# A nanobody against a plant lipocalin

The target is a lipocalin/cytosolic fatty-acid binding domain-containing protein from flowering plants (Mesangiospermae): MTTQKKEKEVVKDLDLERYMGRWYEIASFPSIFQPKNGVDTRATYTLNPDGTVDVLNETWNSGKRAFIQGSAYKTDPKSDEAKFKVKFYVPPFLPIIPVTGDYWVLYIDPKYQHAVIGQASRSYLWILSRTAHVEEETYKQLLEKAVEEGYDVSKLQKTPQSDTPPESNAAPDDTKDQMLK

The starting binder is a 125-residue nanobody: QVQLVESGGGVVQTGDSLMLSCTVSGHISNIYAVGWFRQTPRKQREFVAAILVKVDLAIYGNSVKGRFTVSRDNAKNMVYLRMNSLKPEDTAVYFCAVAVGSNALPFNPDKYDYWGQGTQVTVSS

Co-folded model of the target and the binder:
């Protein structure tokens, strides 16, 4: 093949029940919506009976937990593609201003331990894992998947993760904390 | 002035190994990728292998994965392509190339800014 490879397709027939639970952010593209000094960034997904997914994204900035809540749903409910929309209300105490983004599962390993998440625009990329740390060889294999899908992996920033991930309830009533941008 | 010069090409037998070298002279700022392409007569250049330098990631074309290894010696300004288990289908002119800036398509030859002159590799059956 003498030309560039056709862009890779999204995961099909994603097992949503297996996908639920906690995912640690290993690396991502920088975003104006994320704190620059955030650590221990992670997401927790919970499947609802109607097929939507509750989303809790957490990060710690200078020891203080910040979080945002949202909802994810299939972009096309009849499609077998793992393409979702994620809707957040920012700030959380003013839920009338939704923020919506694409969430495309580009790769999932057979044991549902590592995932590569992107978008149609390729403006964002996330490397996710069930564990807060991944071996370098595994990380490079995940980067290779992103390169195959046309992402500039040189834009990724590794997310600092503690050896012992923090508990969600480190500060009572922190659900009222504003999502750091 | 930037120059890329390949060396190490030649005639070998099926199953042999060969190592190509690329000397990069001059200074190149903001290197995104250092790669190898190959071309046979009447065909477009085919991606062989590259190193994405900021993430130290080696990537390979499907036809060479598992047989070829790309590496870089930054202290010597050298890029290497070790080719094992060579086949007649590997016969081509091999080019070293460098891409600068942001480049999401390291397998696309149109995205590379600096090219060597090429070195011939011929694999006899």
């Amino acid at each position: 093949m003498t030309t560039q490879k056709k862009e890779k397709e999204v995961v099909k027939d994603l097992d949503l029940e297996r996908y639920m639970g906690r995912w640690y952010e290993i690396a991502s593209f920088p975003s104006i919506f994320q704190p620059k000094n955030g650590v221990d960034t992670r997401a927790t997904y919970t499947l609802n009976p109607d097929g939507t997914v509750d989303v809790l994204n957490e990060t710690w900035n200078s020891g203080k937990r910040a979080f945002i809540q949202g909802s994810a749903y299939k972009t096309d409910p009849k499609s077998d593609e793992a393409k979702f929309k994620v809707k957040f209300y920012v700030p959380p105490f003013l839920p009338i201003i939704p923020v919506t983004g694409d969430y495309w599962v580009l790769y999932i390993d057979p044991k549902y331990q590592h995932a590569v998440i992107g978008q149609a625009s390729r403006s964002y990329l996330w490397i996710l894992s069930r564990t807060a740390h991944v071996e370098e060889e595994t990380y490079k294999q995940l980067l290779e998947k992103a390169v195959e899908e046309g992402y500039d992996v040189s834009k990724l920033q590794k997310t600092p993760q503690s050896d012992t991930p923090p508990e969600s309830n480190a500060a009572p009533d922190d659900t009222k904390d504003q999502m750091l941008k | 002035q930037v120059q890329l010069v390949e060396s190490g090409g030649g005639v070998v037998q099926t199953g042999d190994s060969l190592m190509l070298s690329c000397t990069v002279s001059g200074h190149i700022s903001n290197i995104y990728a250092v790669g190898w392409f190959r071309q046979t007569p009447r065909k477009q250049r085919e991606f062989v292998a590259a190193i994405l330098v900021k993430v130290d990631l080696a990537i390979y074309g499907n036809s060479v994965k598992g047989r070829f290894t790309v590496s870089r010696d930054n202290a010597k300004n050298m890029v290497y392509l070790r080719m094992n288990s060579l086949k007649p289908e590997d016969t081509a002119v091999y080019f070293c190339a460098v891409a600068v800036g942001s480049n999401a398509l390291p397998f696309n030859p149109d995205k590379y800014d600096y090219w060597g002159q090429g070195t011939q590799v011929t694999v006899s059956s």

Residues are numbered sequentially along each chain, without an antibody numbering scheme. The site is a helical stretch of the target from Lys140 to Glu148, followed by a loop at Gly150, Tyr151 and Asp152, then Val153 and Ser154.

At the start, the binder's CDR2 loop places Leu57 against Lys140 and Leu143, and Val55 against Leu143 and Val153, while its Asp56 forms a salt bridge with Lys140. In CDR3, Pro106 rests on the target's Val147 and Ser102 hydrogen-bonds to Asp152.

All structures and binding effects here come from prediction, not laboratory measurement. Each variant is built from, and compared with, the reference, meaning the best design so far. Substitutions always belong to the binder.

## CDR2 and CDR3 along the helix

Should we worry that Leu57→Val + Asn108→Asp might wreck binding? Yes, binding is predicted to worsen sharply. The binder's Leu57 lies against the target's Lys140 and Leu143, whereas Asn108 has no stable contact. The variant has no reliable pose. Valine may be too short for that patch, but the new negative charge could also contribute.

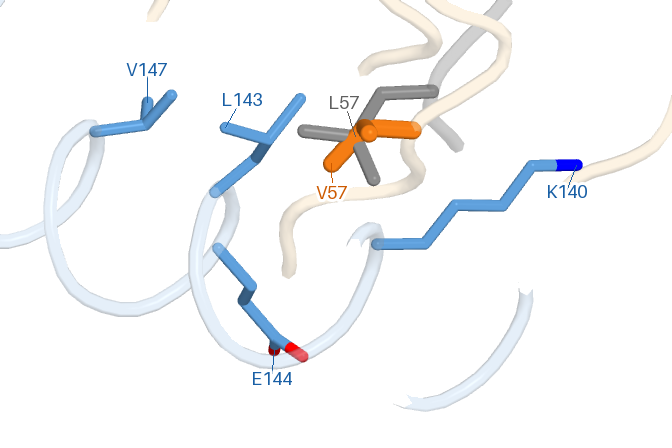
Leu57→Val beside Lys140, Leu143, Glu144 and Val147, with the old side chain gray, the new one orange and target residues blue. Dashes in these pictures mark polar contacts in a single prediction; the discussion ignores those that don't recur across predictions.

Should Asn103→Trp + Leu105→Asn go into an affinity-maturation round? Yes, the pair is predicted to boost binding, and it becomes the reference. Asn103 only grazes the target's Asp152, while tryptophan spreads across Gly150, Tyr151 and Asp152. Position 105 goes from no stable contact to brushing the target's Gln4.

The pose shifts, bringing the binder's Leu52 onto Val147 and Phe107 onto Glu148, while its Val55 trades Leu143 for Ser154. A broad ring covering the loop is a plausible source of the gain, though the substitutions arrive together.

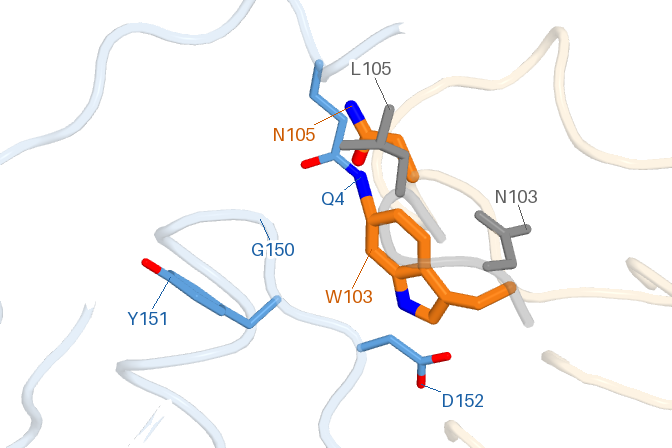
Asn103→Trp + Leu105→Asn with the target's Gln4, Gly150, Tyr151 and Asp152.

Is Lys54→Leu + Asn105→Tyr expected to increase affinity? No, essentially no change is expected, so the reference stays. Leucine meets the target's Ser154 just as lysine does. Tyr105 hydrogen-bonds to the backbone of Glu148 and leans on Gly150, yet these additions bring no net benefit.

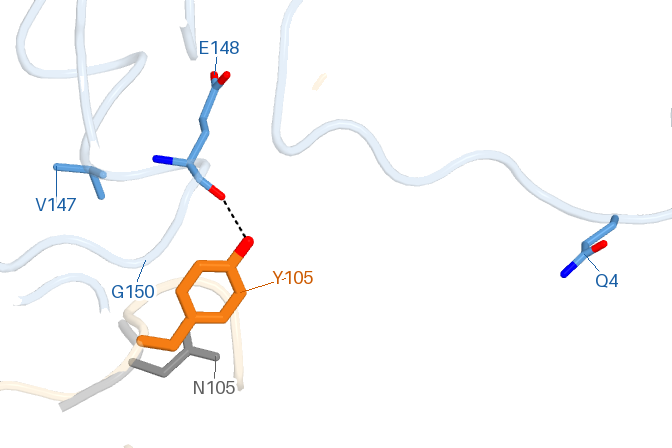
Asn105→Tyr with the target's Gln4, Val147, Glu148 and Gly150.

Does binding survive Leu57→Tyr + Phe107→Tyr intact? No, it is predicted to weaken greatly. In the reference, Leu57 covers the target's Lys140 and Leu143, and Phe107 covers Val147 and Glu148. The variant finds no dependable pose. Replacing leucine with a large, polar-tipped ring is the more drastic change and the likelier culprit.

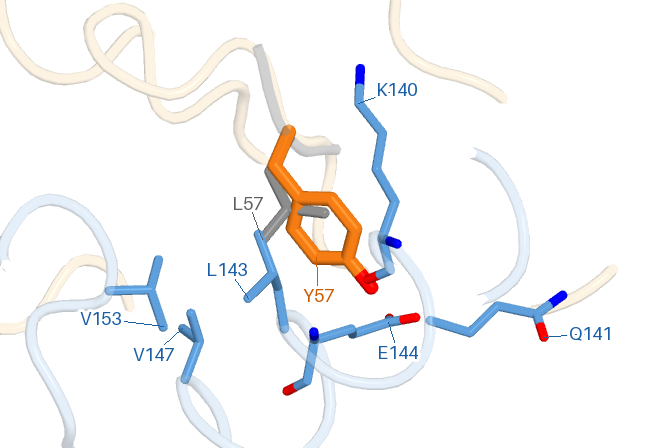
Leu57→Tyr overlaid on the reference pose, near the target's Lys140, Leu143, Glu144 and Val147.

Is Val55→Thr an upgrade? No, it is a large predicted downgrade, with no trustworthy pose. The binder's Val55 sits against the target's Val153 and Ser154. Threonine has nearly the same shape but swaps a methyl for a hydroxyl, which suggests that this spot needs a nonpolar surface. A hydroxyl is costly to shield from water unless it finds a partner.

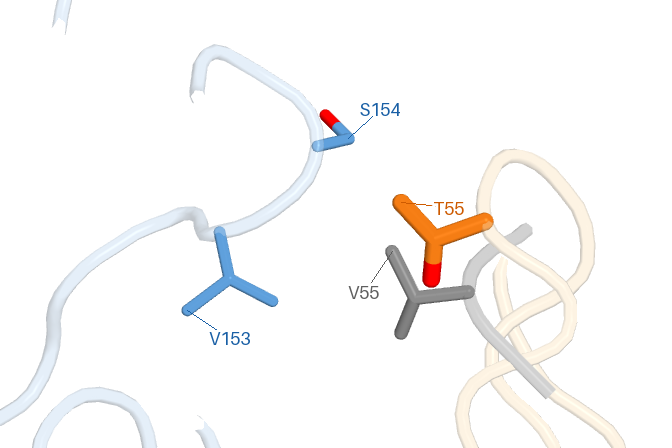
Val55→Thr beside the target's Val153 and Ser154.

## CDR1 and the residues around Val147

Should Val34→Met be considered a downgrade? No, it is a predicted upgrade and becomes the new reference. Neither side chain at this CDR1 position has a lasting contact with the target, so contacts do not explain the gain. Methionine might support the binding loops from within the nanobody.

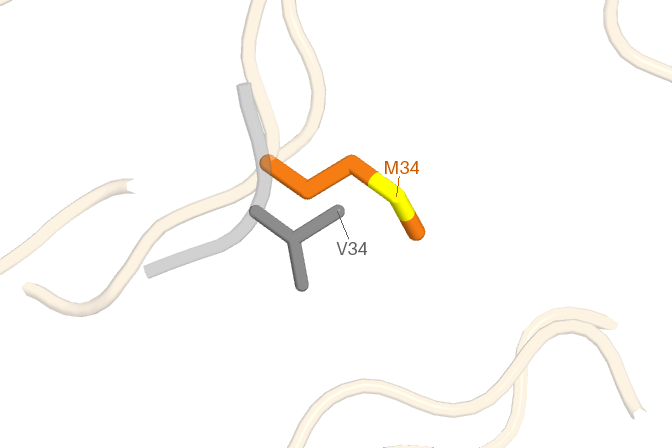
Val34→Met, with no target residue close enough to draw.

Is there reason to fear Leu52→Phe + Phe107→Tyr? Yes, binding is predicted to worsen. Both positions still touch the target's Val147, but 107 loses Glu148. The binder's Trp103, which reaches Val147 in the current reference, loses that contact, and its Val55 leaves Ser154. A new hydrogen bond from Lys54 to the Ser154 backbone does not compensate. Extra bulk around Val147 may be displacing neighbors.

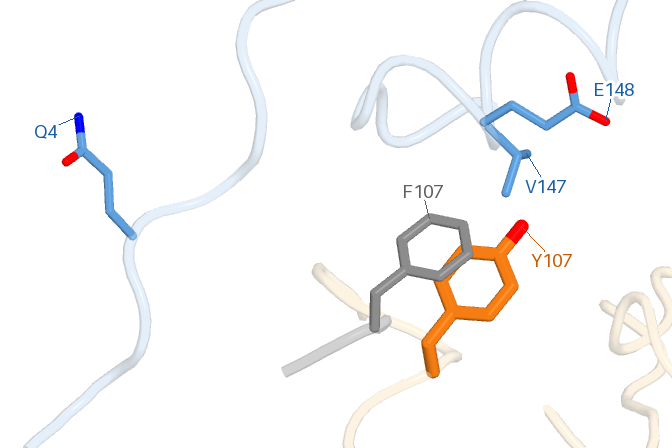
Phe107→Tyr with the target's Gln4, Val147 and Glu148.

Does Ile59→Thr + Asn108→Glu belong in a maturation round? No, it is predicted to undermine binding. Ile59 rests on the target's Val147, whereas threonine contacts and hydrogen-bonds to Glu144 instead. Position 108 stays clear of the target. The pose shifts, and the binder's Tyr32 gains a hydrogen bond to Asp152 while Trp103 leaves Val147. Trading nonpolar cover of Val147 for hydrogen bonds looks unfavorable, although Glu108 may share the blame.

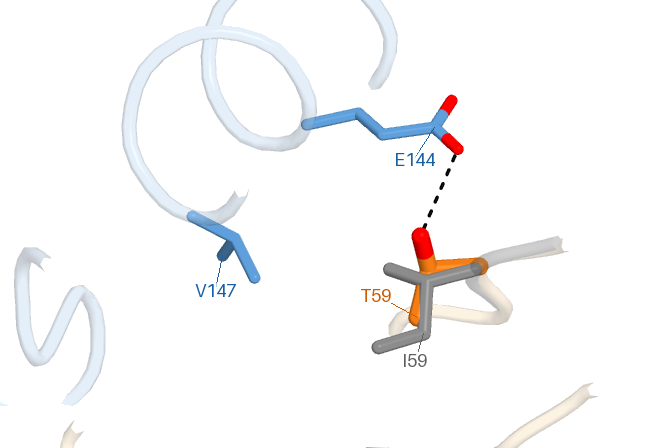
Ile59→Thr beside the target's Glu144 and Val147.

Is Leu52→Pro expected to raise affinity? No, a large decrease is expected. Leu52 touches the target's Val147, and with proline there is no reliable pose. Proline has less reach, lacks a backbone NH and restricts the chain, so it may both remove the contact and distort CDR2.

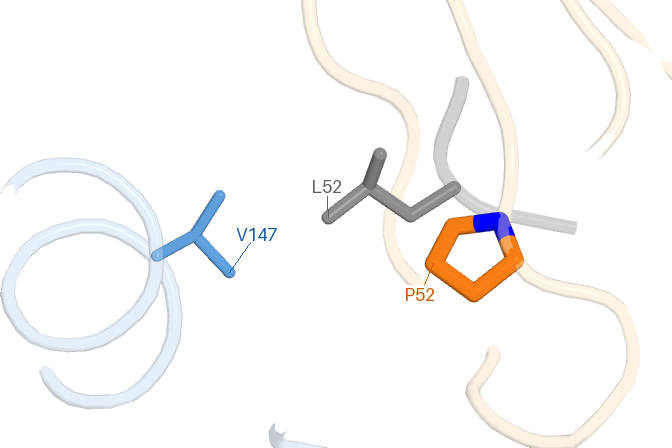
Leu52→Pro beside the target's Val147.

Does binding come through Leu52→Phe + Leu57→Phe intact? No, the modelled binding is far weaker, and no convincing pose emerges. The leucines cover the target's Val147 and its Lys140–Leu143 patch, respectively. Phenylalanine is also hydrophobic, so shape is the likelier problem. Phe52 allowed a pose earlier, which points toward Phe57 or the combination.

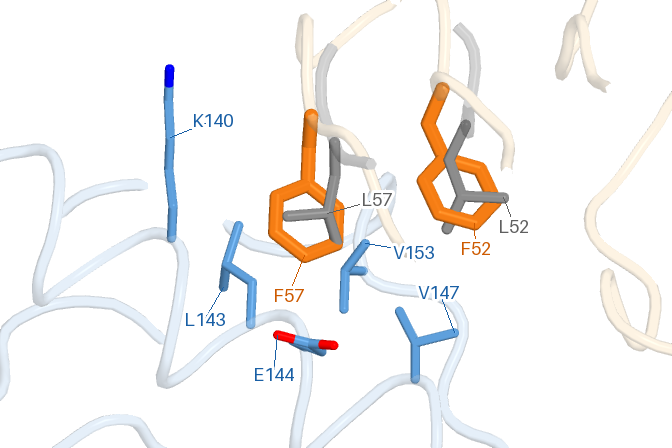
Leu52→Phe + Leu57→Phe with the target's Lys140, Leu143, Glu144, Val147 and Val153.

Is Ser29→Asp + Phe107→Tyr an upgrade? Yes, a predicted upgrade, and both substitutions enter the reference. Position 29 in CDR1 has no stable target contact either way, and Tyr107 keeps phenylalanine's contacts with Val147 and Glu148. The target's Glu144 loses its salt bridge to the binder's Lys65 but gains packing from Ile59 and a backbone hydrogen bond with Tyr60.

Neither substitution can take sole credit. Still, tyrosine can evidently fit at 107, which casts more suspicion on its earlier partners, Tyr57 and Phe52.

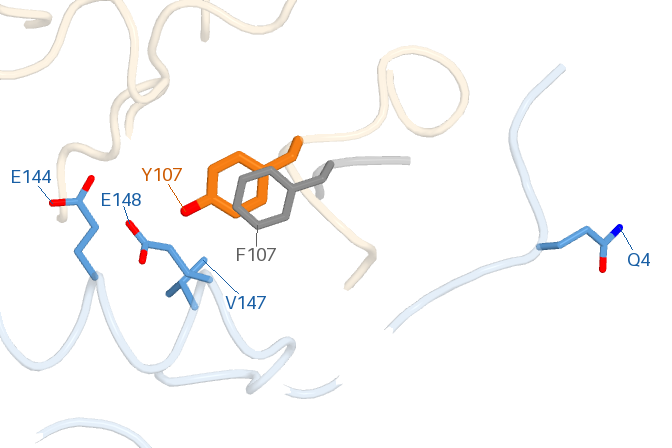
Phe107→Tyr with the target's Gln4, Glu144, Val147 and Glu148.

## The length of CDR3 and the Lys140 patch

Should Asp113→Asn count as a downgrade? No, it is predicted to be a lateral move, and the reference is unchanged. This CDR3 position has no persistent target contact with either side chain, so its charge appears to matter little.

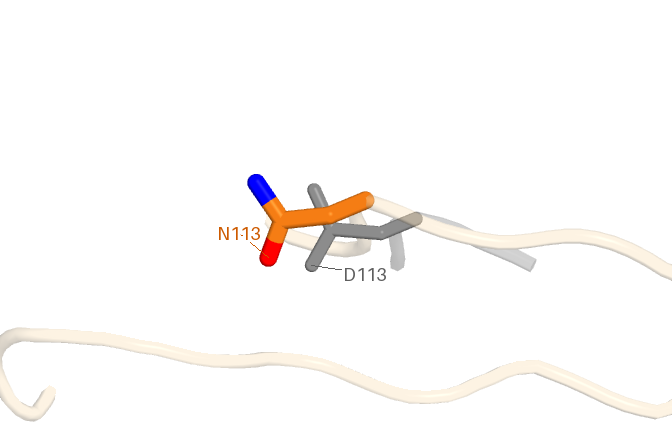
Asp113→Asn, with no target residue near enough to show.

Could Asp56→Glu + Leu57→Phe wreck binding? Yes, binding is predicted to become much worse. Asp56 holds the target's Lys140 through a salt bridge and a backbone hydrogen bond. Glutamate has the same charge but is one carbon longer, and it keeps neither.

Phe57 still touches Lys140 and Leu143 and adds Glu144, which exchanges the binder's Ile59 for Lys65. Losing the grip on Lys140 probably hurts, but either the longer acid or the neighboring ring could cause that loss.

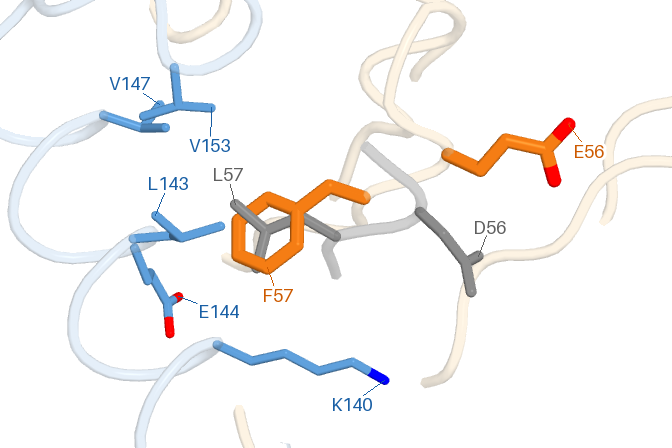
Asp56→Glu + Leu57→Phe with the target's Lys140, Leu143, Glu144, Val147 and Val153.

Should Trp103→Pro be included in affinity maturation? No, it is predicted to undermine binding severely. Tryptophan spans the target's Val147, Tyr151 and Asp152, while proline reaches only Asp152. The pose shifts, and the binder loses Ile59's contact with Val147 and Tyr60's hydrogen bond to Glu144. This lone substitution shows that position 103 matters, probably for its broad ring, though proline may also bend CDR3.

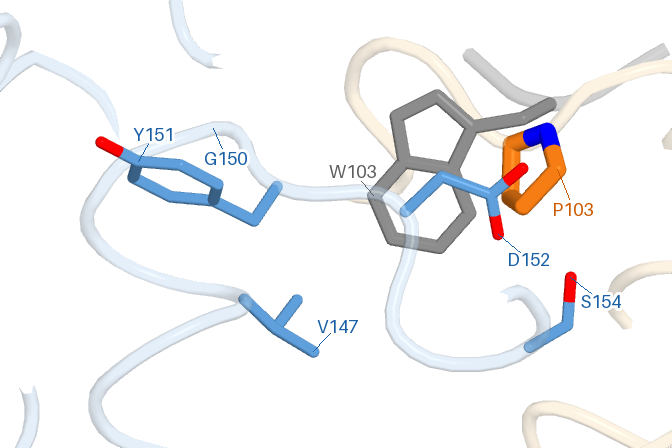
Trp103→Pro with the target's Val147, Gly150, Tyr151, Asp152 and Ser154.

Is Ala58→Pro + Trp103→Asn expected to improve affinity? No, a decrease is expected. Ala58 only skims the target's Glu144, and proline loses even that. Back to asparagine, position 103 merely grazes Asp152. The binder regains some starting contacts, including Ser102's hydrogen bond to Asp152, but Ile59 and Tyr60 let go of Glu144. The result fits a need for the ring at 103, although Pro58 could contribute.

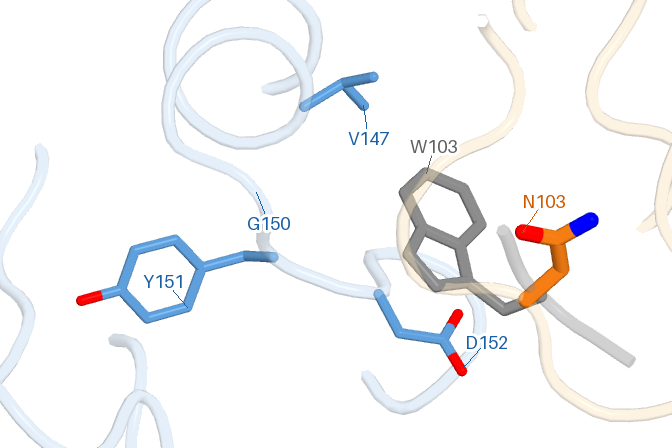
Trp103→Asn with the target's Val147, Gly150, Tyr151 and Asp152.

Does binding survive Leu52→Phe + Tyr107→Glu? No, it is predicted to weaken drastically, leaving no credible pose. Both original residues touch the target's Val147, and Tyr107 also lies on Glu148. Glutamate would remove the ring and put a negative charge near an acidic stretch of helix. Phe52 is already suspect, so the responsibility cannot be divided.

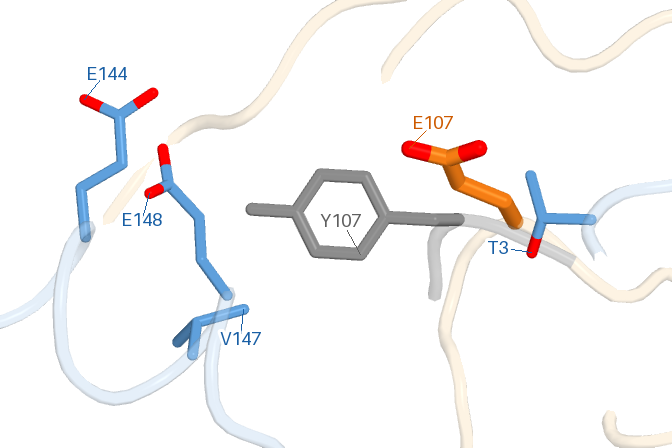
Tyr107→Glu with the target's Thr3, Glu144, Val147 and Glu148.

Is Ala58→Arg + Tyr107→Asn an upgrade? No, it is a major predicted downgrade. Where alanine skims the target's Glu144, arginine brings a positive charge close to Lys140. Asn107 loses the ring's contacts with Val147 and Glu148. The pose shifts, breaking the binder's Tyr60 hydrogen bond to Glu144 and its Lys65 salt bridge with Glu148. Repulsion and lost packing are both plausible causes.

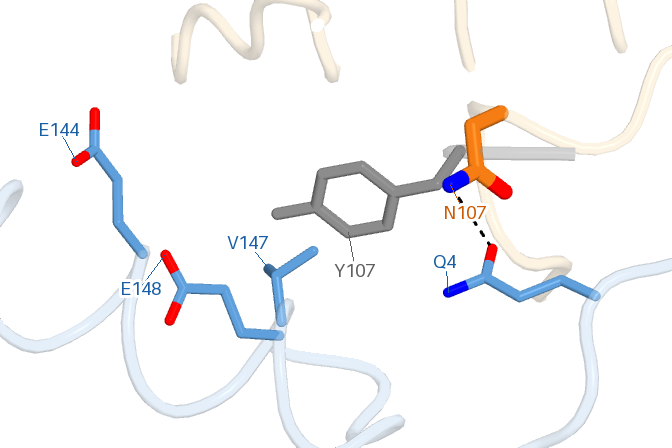
Tyr107→Asn with the target's Gln4, Glu144, Val147 and Glu148.

## The whole interface

The best design carries Ser29→Asp + Val34→Met + Asn103→Trp + Leu105→Asn + Phe107→Tyr. It is predicted to bind far better than the starting nanobody, and its interface is modelled with confidence.

Its sequence is: QVQLVESGGGVVQTGDSLMLSCTVSGHIDNIYAMGWFRQTPRKQREFVAAILVKVDLAIYGNSVKGRFTVSRDNAKNMVYLRMNSLKPEDTAVYFCAVAVGSWANPYNPDKYDYWGQGTQVTVSS

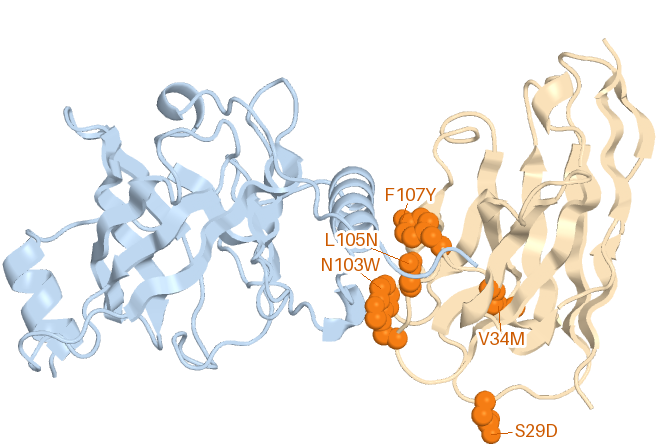
The final complex, with the target pale blue, the binder pale orange and side chains that differ from the start as orange spheres.

The predictions favor a nonpolar collar around the target's Val147, supplied by the binder's Leu52, Ile59, Trp103, Pro106 and Tyr107. Position 103 does best with a broad aromatic side chain that also covers Tyr151 and Asp152. Position 107 suits an aromatic ring lying over Val147 and Glu148.

In CDR2, they favor medium-sized aliphatic side chains: Leu52, Val55 against the target's Val153 and Ser154, and Leu57 against Lys140 and Leu143. Every variant that replaces Leu57 fares far worse, although each carries a second substitution. Polar support comes from the binder's Asp56 paired with Lys140, Tyr60's backbone hydrogen bond to Glu144, and Lys65 paired with Glu148, despite the like-charged Lys145 nearby. Positions 54, 105 and 113 look more permissive, and Met34 helps without steadily touching the target.

The predictions argue most directly against proline at 52 or 103 and threonine at 55. Paired substitutions also warn against rings at 52 or 57, a longer acid at 56, positive charge at 58 and smaller polar side chains at 59, 103 or 107. On this target, they favor preserving close nonpolar packing over adding hydrogen bonds at its expense.